# Fitting a nanobody to a mixed polar and nonpolar surface on FadM

This site on the long-chain acyl-CoA thioesterase FadM poses two chemical problems at once. Its helices and a neighboring strand present nonpolar side chains that favor burial, while close by lie glutamates that are costly to strip of water. A binder must cover the former and leave the latter with polar partners.

The target sequence is: MPFRTEIKVRGYHLDLYGHVNNARYLEFLEEARWGMMESHGDLPWFMQQRYALVVSRIDINYRRPATMGDVIVVETEMARLEERACIVAQRIVRADNGKVVAEAEVTIAVVHPQTPGALAMTGEIADRFNALAQAAQA

The starting nanobody (VHH), of 116 residues, is: QLQLVESGGGLVQAGGSLRLSCTASGSYYGLGWFRQGPGKEREFVAYISSRTGRTYYADSVKGRFTISRDNAKNTLYLQMNSLKSEDTAVYYCAADENGNYLLDVWGKGTRVTVSS

In silico complex, binder last:
Amino acid sequence: MPFRTEIKVRGYHLDLYGHVNNARYLEFLEEARWGMMESHGDLPWFMQQRYALVVSRIDINYRRPATMGDVIVVETEMARLEERACIVAQRIVRADNGKVVAEAEVTIAVVHPQTPGALAMTGEIADRFNALAQAAQA
Amino acid sequence: QLQLVESGGGLVQAGGSLRLSCTASGSYYGLGWFRQGPGKEREFVAYISSRTGRTYYADSVKGRFTISRDNAKNTLYLQMNSLKSEDTAVYYCAADENGNYLLDVWGKGTRVTVSS
Repeated sequence: MPFRTEIKVRGYHLDLYGHVNNARYLEFLEEARWGMMESHGDLPWFMQQRYALVVSRIDINYRRPATMGDVIVVETEMARLEERACIVAQRIVRADNGKVVAEAEVTIAVVHPQTPGALAMTGEIADRFNALAQAAQA
Repeated sequence: QLQLVESGGGLVQAGGSLRLSCTASGSYYGLGWFRQGPGKEREFVAYISSRTGRTYYADSVKGRFTISRDNAKNTLYLQMNSLKSEDTAVYYCAADENGNYLLDVWGKGTRVTVSS
């Protein structure tokens, strides 16, 4: 089961055409990833290690608009681990009918202030993301 | 730029209590406390998310320390009860300014000494 985050669309989310602005969807995706990490992640461990989780790429498709008063649900799951990144799959659906509003793959790297570049997804780092994926499925 | 100022450190006898404060000037995704004891690496103590209000504690302080925040004063607190000599350290307030779980903005620290 993917992690689910419910969002009520408010007036300040909208552009001049009365639809949720495209950049706001990225904020909804971010809120959902934070919810997943805070609910199921091992935040004390990442903080002790001084690992930062950094978004390096968002690949998003906008399928349908959302408007004021709509309730949308962001579904978030760990899709896969790559050599130096975790890929998070996210989908935004309407709560009332399940139709897809937007869908994305978000690439997350782990970095450390004293080490150049993204860290390898191995060892205890990989263990933490694998555990997160298993907890979200429960 | 986000600034963090700690206060409330001092000398206290084992078994006693002390409350640390940290005033923030700016925005952040969460605040926490680290400490560094004599001859030791800095270690995580506690964190509170500004998004959800959820709190997280190192195992060594669970049940004895309480992190809280006063939003009106933009102030973080650490209530430290049942203090032990092992709690002797410089305590640092730290913030996640960028929303990436790295506590990358730090105060100057406040010294806590627990005597036997």

Numbering runs sequentially along each chain and follows no antibody scheme. All structures and rankings here are computed predictions, and none is an experimental measurement. Each trial is compared with the parent, meaning the best design so far.

## Trial 1: R51S

R51S ranks lower than the starting design, which remains the parent. Arg51 forms a salt bridge with target Glu31 and lies against target Trp34, whereas serine makes no lasting contact. Binder Ser49 and Thr52 also lose their hydrogen bonds to target Glu38, and binder Tyr29 leaves the tryptophan. Binder Tyr101 gains a bond to that glutamate, apparently too little to offset the wider disruption.

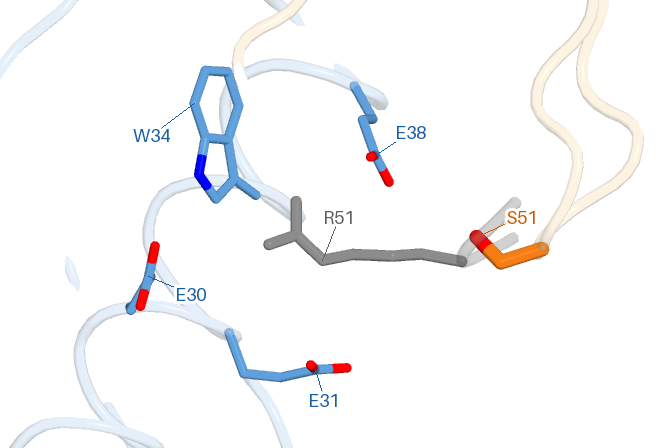
R51S near target Glu31, Trp34 and Glu38, with the old side chain gray, the new one orange and target residues blue. Dashes in these pictures mark polar contacts in a single prediction; some don't hold up in repeat predictions, and the text doesn't count them.

## Trial 2: Y56Q/L102Q

Y56Q/L102Q ranks far worse and is discarded. In the parent, Tyr56 hydrogen-bonds to the backbone of target Glu38 and covers target Leu43 and Pro44, while Leu102 rests on target Arg50, Ala52 and Pro113. The variant cannot be placed reliably. Polar glutamines plausibly suit these largely nonpolar contacts poorly, but their separate effects are unknown.

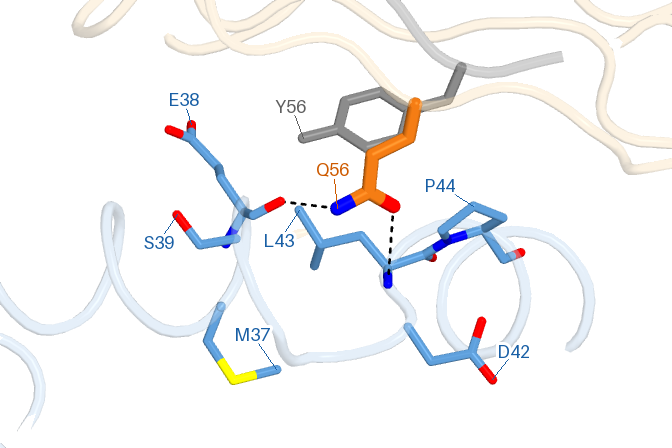
Y56Q beside target Glu38, Leu43 and Pro44.

## Trial 3: T52R

With T52R the design ranks lower, so threonine stays. Thr52 hydrogen-bonds to target Glu38, but arginine only grazes that residue and target Glu31. Binder Arg54 gains a salt bridge, while binder Phe44 loses packing against target Met47 and Gln48. Despite its complementary charge, arginine may be too long to fit comfortably here.

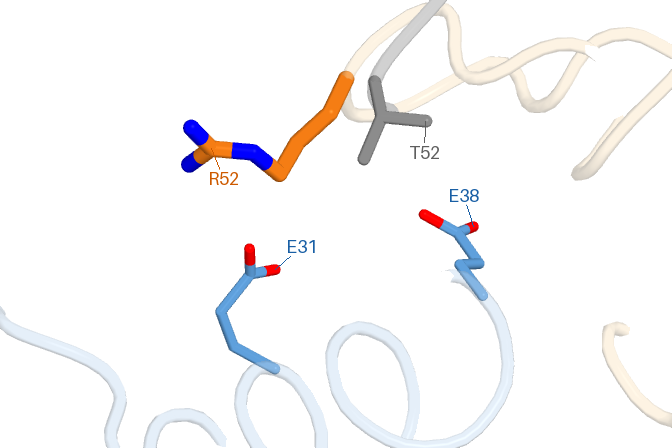
T52R with target Glu31 and Glu38.

## Trial 4: T52S

T52S ranks higher and becomes the parent. Serine keeps the hydrogen bond to target Glu38 and lacks only threonine's methyl group. The unchanged contact does not explain the gain, although a less crowded hydroxyl may orient more easily.

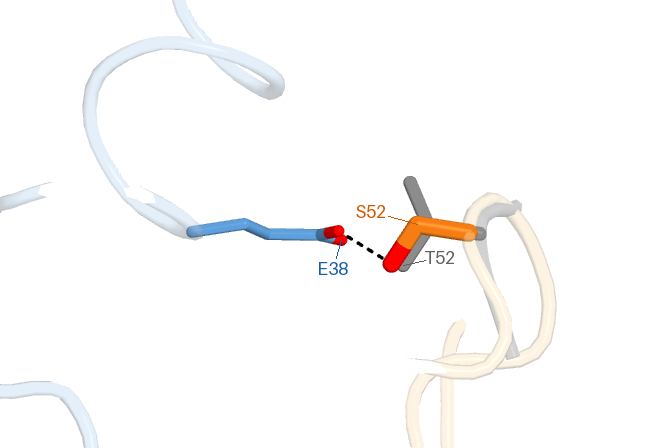
T52S beside target Glu38.

## Trial 5: Y29V

The Y29V variant ranks far lower and is dropped. Tyr29 lies against target Trp34, and the shorter valine finds no steady partner. Binder Arg54 also loses its packing against target Glu38 and Ser39, suggesting that the ring helps seat the neighboring loop as well.

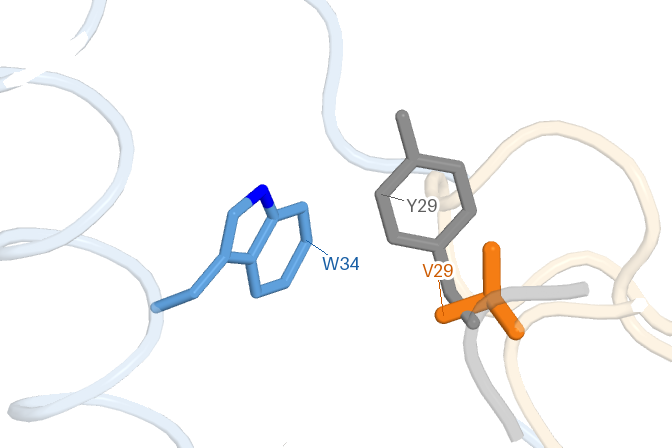
Y29V next to target Trp34.

## Trial 6: S49D/R54Y

S49D/R54Y ranks much worse, leaving the parent in place. Ser49 normally hydrogen-bonds to target Glu38, while Arg54 lies along that residue and bonds to target Ser39. No dependable binding geometry emerges for the variant. Adding a negative charge and removing a positive one beside a glutamate is probably unfavorable, though neither substitution is tested alone.

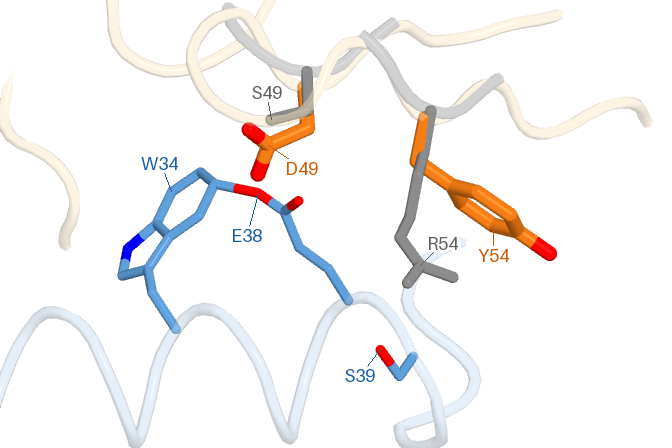
S49D/R54Y laid onto the earlier design's pose, near target Trp34, Glu38 and Ser39.

## Trial 7: G99F/N100F

Together, G99F/N100F rank far lower, and neither is kept. In the parent, Gly99 brushes target Trp34, and Asn100 contacts target Ala52 while pairing backbone to backbone with target Leu53. The variant's placement is uncertain. Two bulky rings may prevent the loop from adopting the shape needed to meet the target strand.

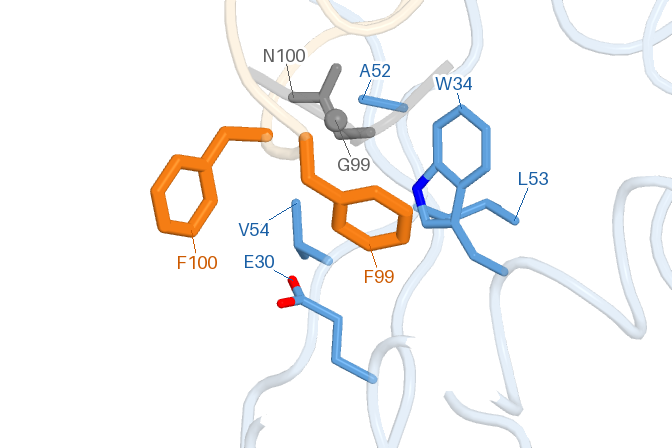
G99F/N100F superimposed on the earlier design's pose, with target Trp34, Ala52 and Leu53.

## Trial 8: Y47F/S49R

Y47F/S49R ranks far worse and is set aside. The parent's Tyr47 touches target Met47, and its Ser49 bonds to target Glu38. The variant has no trustworthy pose to compare. Arginine could crowd the space that serine occupies, but the missing tyrosine hydroxyl may also matter.

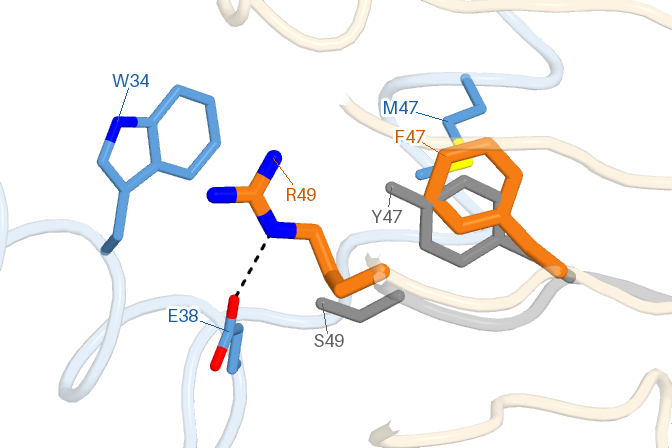
Y47F/S49R near target Trp34, Glu38 and Met47.

## Trial 9: Y101V/L102E

With Y101V/L102E the design ranks much lower, and the parent stands. Tyr101 sits among target Trp34, Met37, Leu43, Met47 and Leu53, and valine reaches all of these except Met37. Glutamate at binder position 102 keeps target Ala52 but loses leucine's contacts with target Arg50 and Pro113. Reduced packing and a charge against nonpolar surface could both contribute.

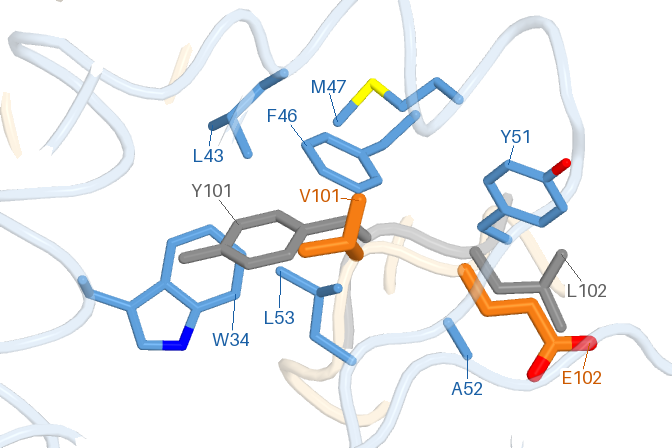
Y101V/L102E among target Trp34, Leu43, Met47, Ala52 and Leu53.

## Trial 10: Y101F

Y101F ranks better and is carried forward. Phenylalanine touches the same target residues as tyrosine: Trp34, Met37, Leu43, Met47 and Leu53. The parent's hydroxyl makes no hydrogen bond to the target, so its removal probably avoids the cost of burying an unpaired polar group.

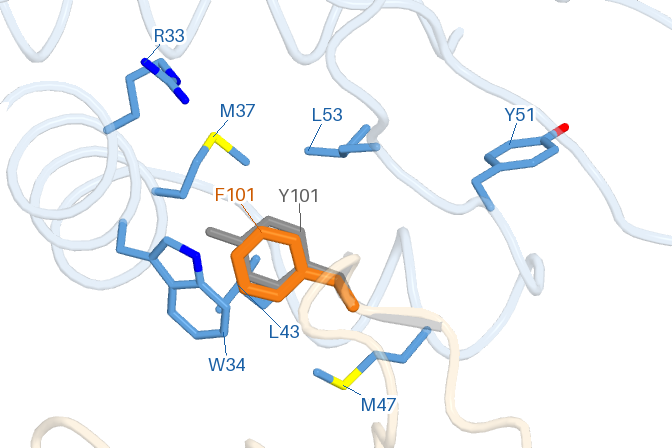
Y101F among target Trp34, Met37, Leu43, Met47 and Leu53.

## Trial 11: Y47F/S52R

The pair Y47F/S52R ranks far lower and is rejected. Phe47 still touches target Met47, and Arg52 exchanges serine's hydrogen bond for a salt bridge with target Glu38, also reaching target Gly35. These seemingly favorable contacts do not explain the result. Arginine here also ranks lower in trial 3, but Y47F may share responsibility.

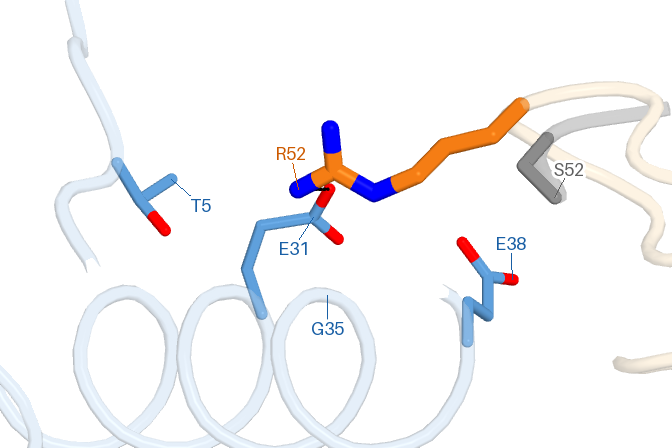
S52R near target Glu31, Gly35 and Glu38.

## Trial 12: Y28S/E97V

Y28S/E97V ranks higher, and both substitutions enter the parent. Neither position holds a steady target contact before or after, so the interface offers no direct explanation. Altered loop shape or less negative charge facing an acidic site might help, but the credit cannot be divided.

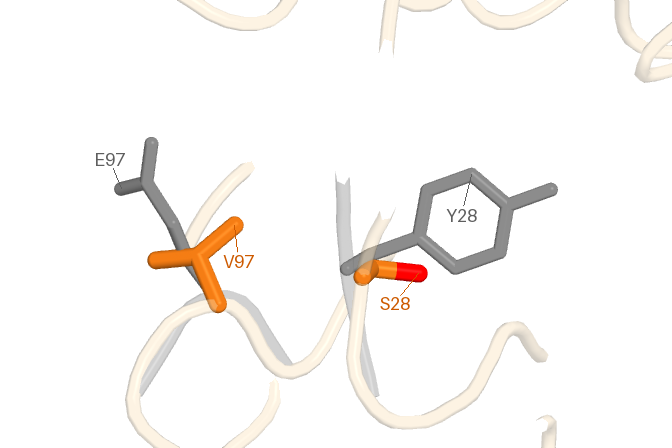
Y28S/E97V, with no target residue close enough to be drawn.

## Trial 13: F101V

F101V ranks about level with the parent, which keeps phenylalanine. Valine loses target Met37 but retains the rest of the nonpolar patch. The contact of binder Tyr29 with target Trp34 and the salt bridge of binder Arg51 with target Glu31 also disappear, so neither seems indispensable in itself. Tolerance of valine points toward L102E as the problem in trial 9, although the parents differ.

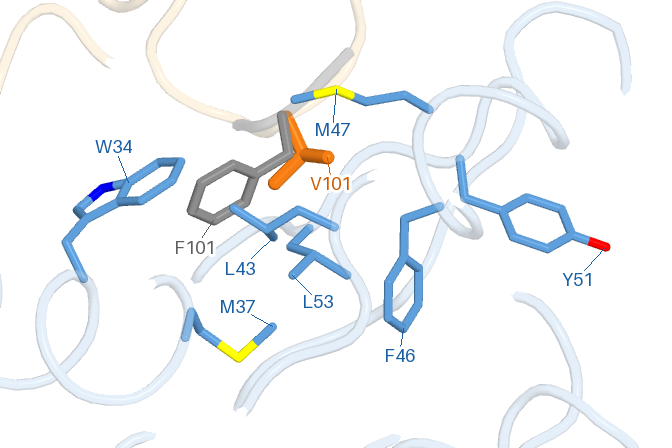
F101V surrounded by target Trp34, Met37, Leu43, Met47 and Leu53.

## Trial 14: S52N/L102F

S52N/L102F ranks worse and is not retained. Asparagine preserves the hydrogen bond to target Glu38, and phenylalanine preserves the contacts with target Arg50, Ala52 and Pro113. Binder Arg51 even adds a salt bridge to target Glu38. The contacts leave the decline unexplained, though either larger side chain may fit less well.

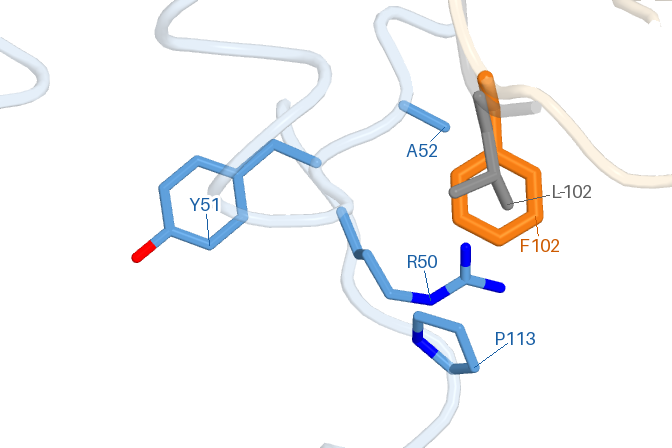
L102F beside target Arg50, Ala52 and Pro113.

## Trial 15: R51N

After R51N the design ranks far lower, so arginine stays. Asparagine gives up both the salt bridge to target Glu31 and the packing against target Trp34, and merely skims target Glu38. Taken with trial 1, this suggests that a short polar group cannot replace arginine's combination of reach, packing surface and charge.

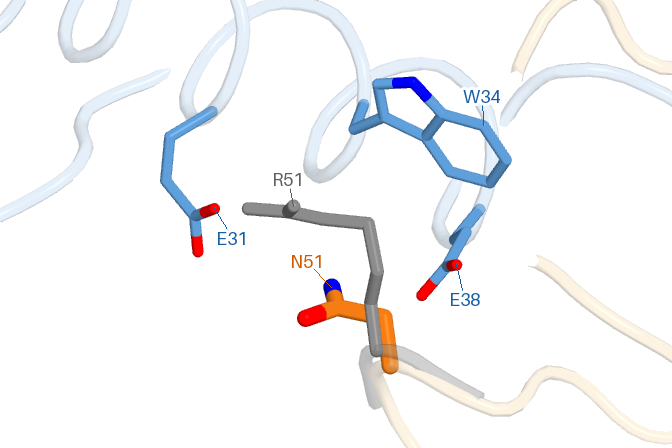
R51N with target Glu31, Trp34 and Glu38.

## Trial 16: S52G/Y56M

S52G/Y56M ranks much worse, and the parent is unchanged. Glycine loses the hydrogen bond to target Glu38. Methionine still covers target Leu43 and Pro44 but cannot reproduce tyrosine's bond to the glutamate's backbone. Binder Ser49 also releases this glutamate, while binder Arg54 gains a salt bridge to it. The thinner hydrogen-bond network is a likely cause, with neither substitution isolated.

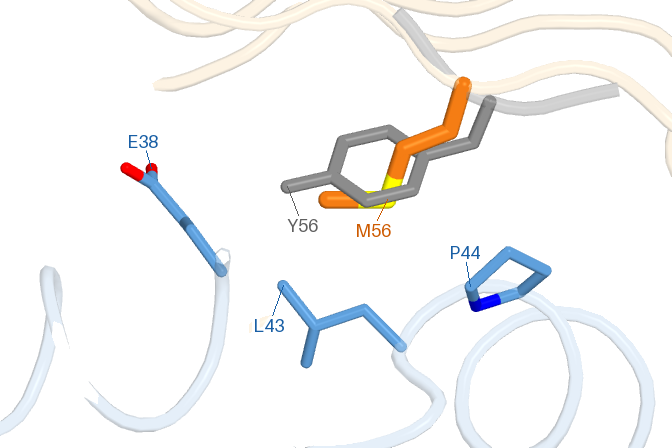
Y56M near target Glu38, Leu43 and Pro44.

## The resulting design

The best design comes from trial 12 and carries Y28S/T52S/E97V/Y101F. It ranks far higher than the start, and its interface is predicted with confidence.

Its sequence is: QLQLVESGGGLVQAGGSLRLSCTASGSSYGLGWFRQGPGKEREFVAYISSRSGRTYYADSVKGRFTISRDNAKNTLYLQMNSLKSEDTAVYYCAADVNGNFLLDVWGKGTRVTVSS

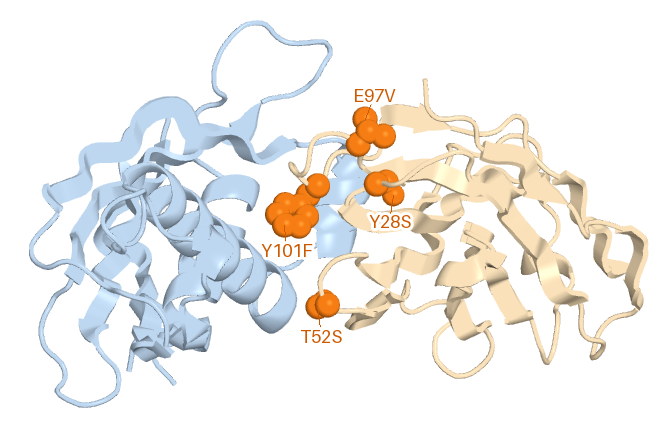
The whole final complex, with the target pale blue, the binder pale orange and side chains that differ from the start as orange spheres.

## What FadM wants from a binder

On the nonpolar surface, the predictions favor a hydrophobic side chain at binder position 101, where phenylalanine outranks tyrosine and valine does about as well as phenylalanine. Leucine remains the choice at 102, although its replacements appear only in pairs. Binder Phe34, Phe44, Tyr47 and Leu103 surround target Met47, and backbone hydrogen bonds link the binder to target Gln48, Arg50 and Leu53.

Along the acidic helix, the predictions favor small hydroxyl groups at binder positions 49 and 52 for target Glu38, with binder Tyr56 bonding to its backbone and binder Arg54 alongside. They also favor the long, charged Arg51 and the aromatic Tyr29 of the binder near target Trp34.

The rankings argue against shortening binder residues 29 or 51 and against arginine at 52. Paired substitutions suggest, less certainly, avoiding charge at 49, bulky rings at 99 and 100, and polar groups at 102. An added salt bridge alone is a poor guide to predicted affinity at this site.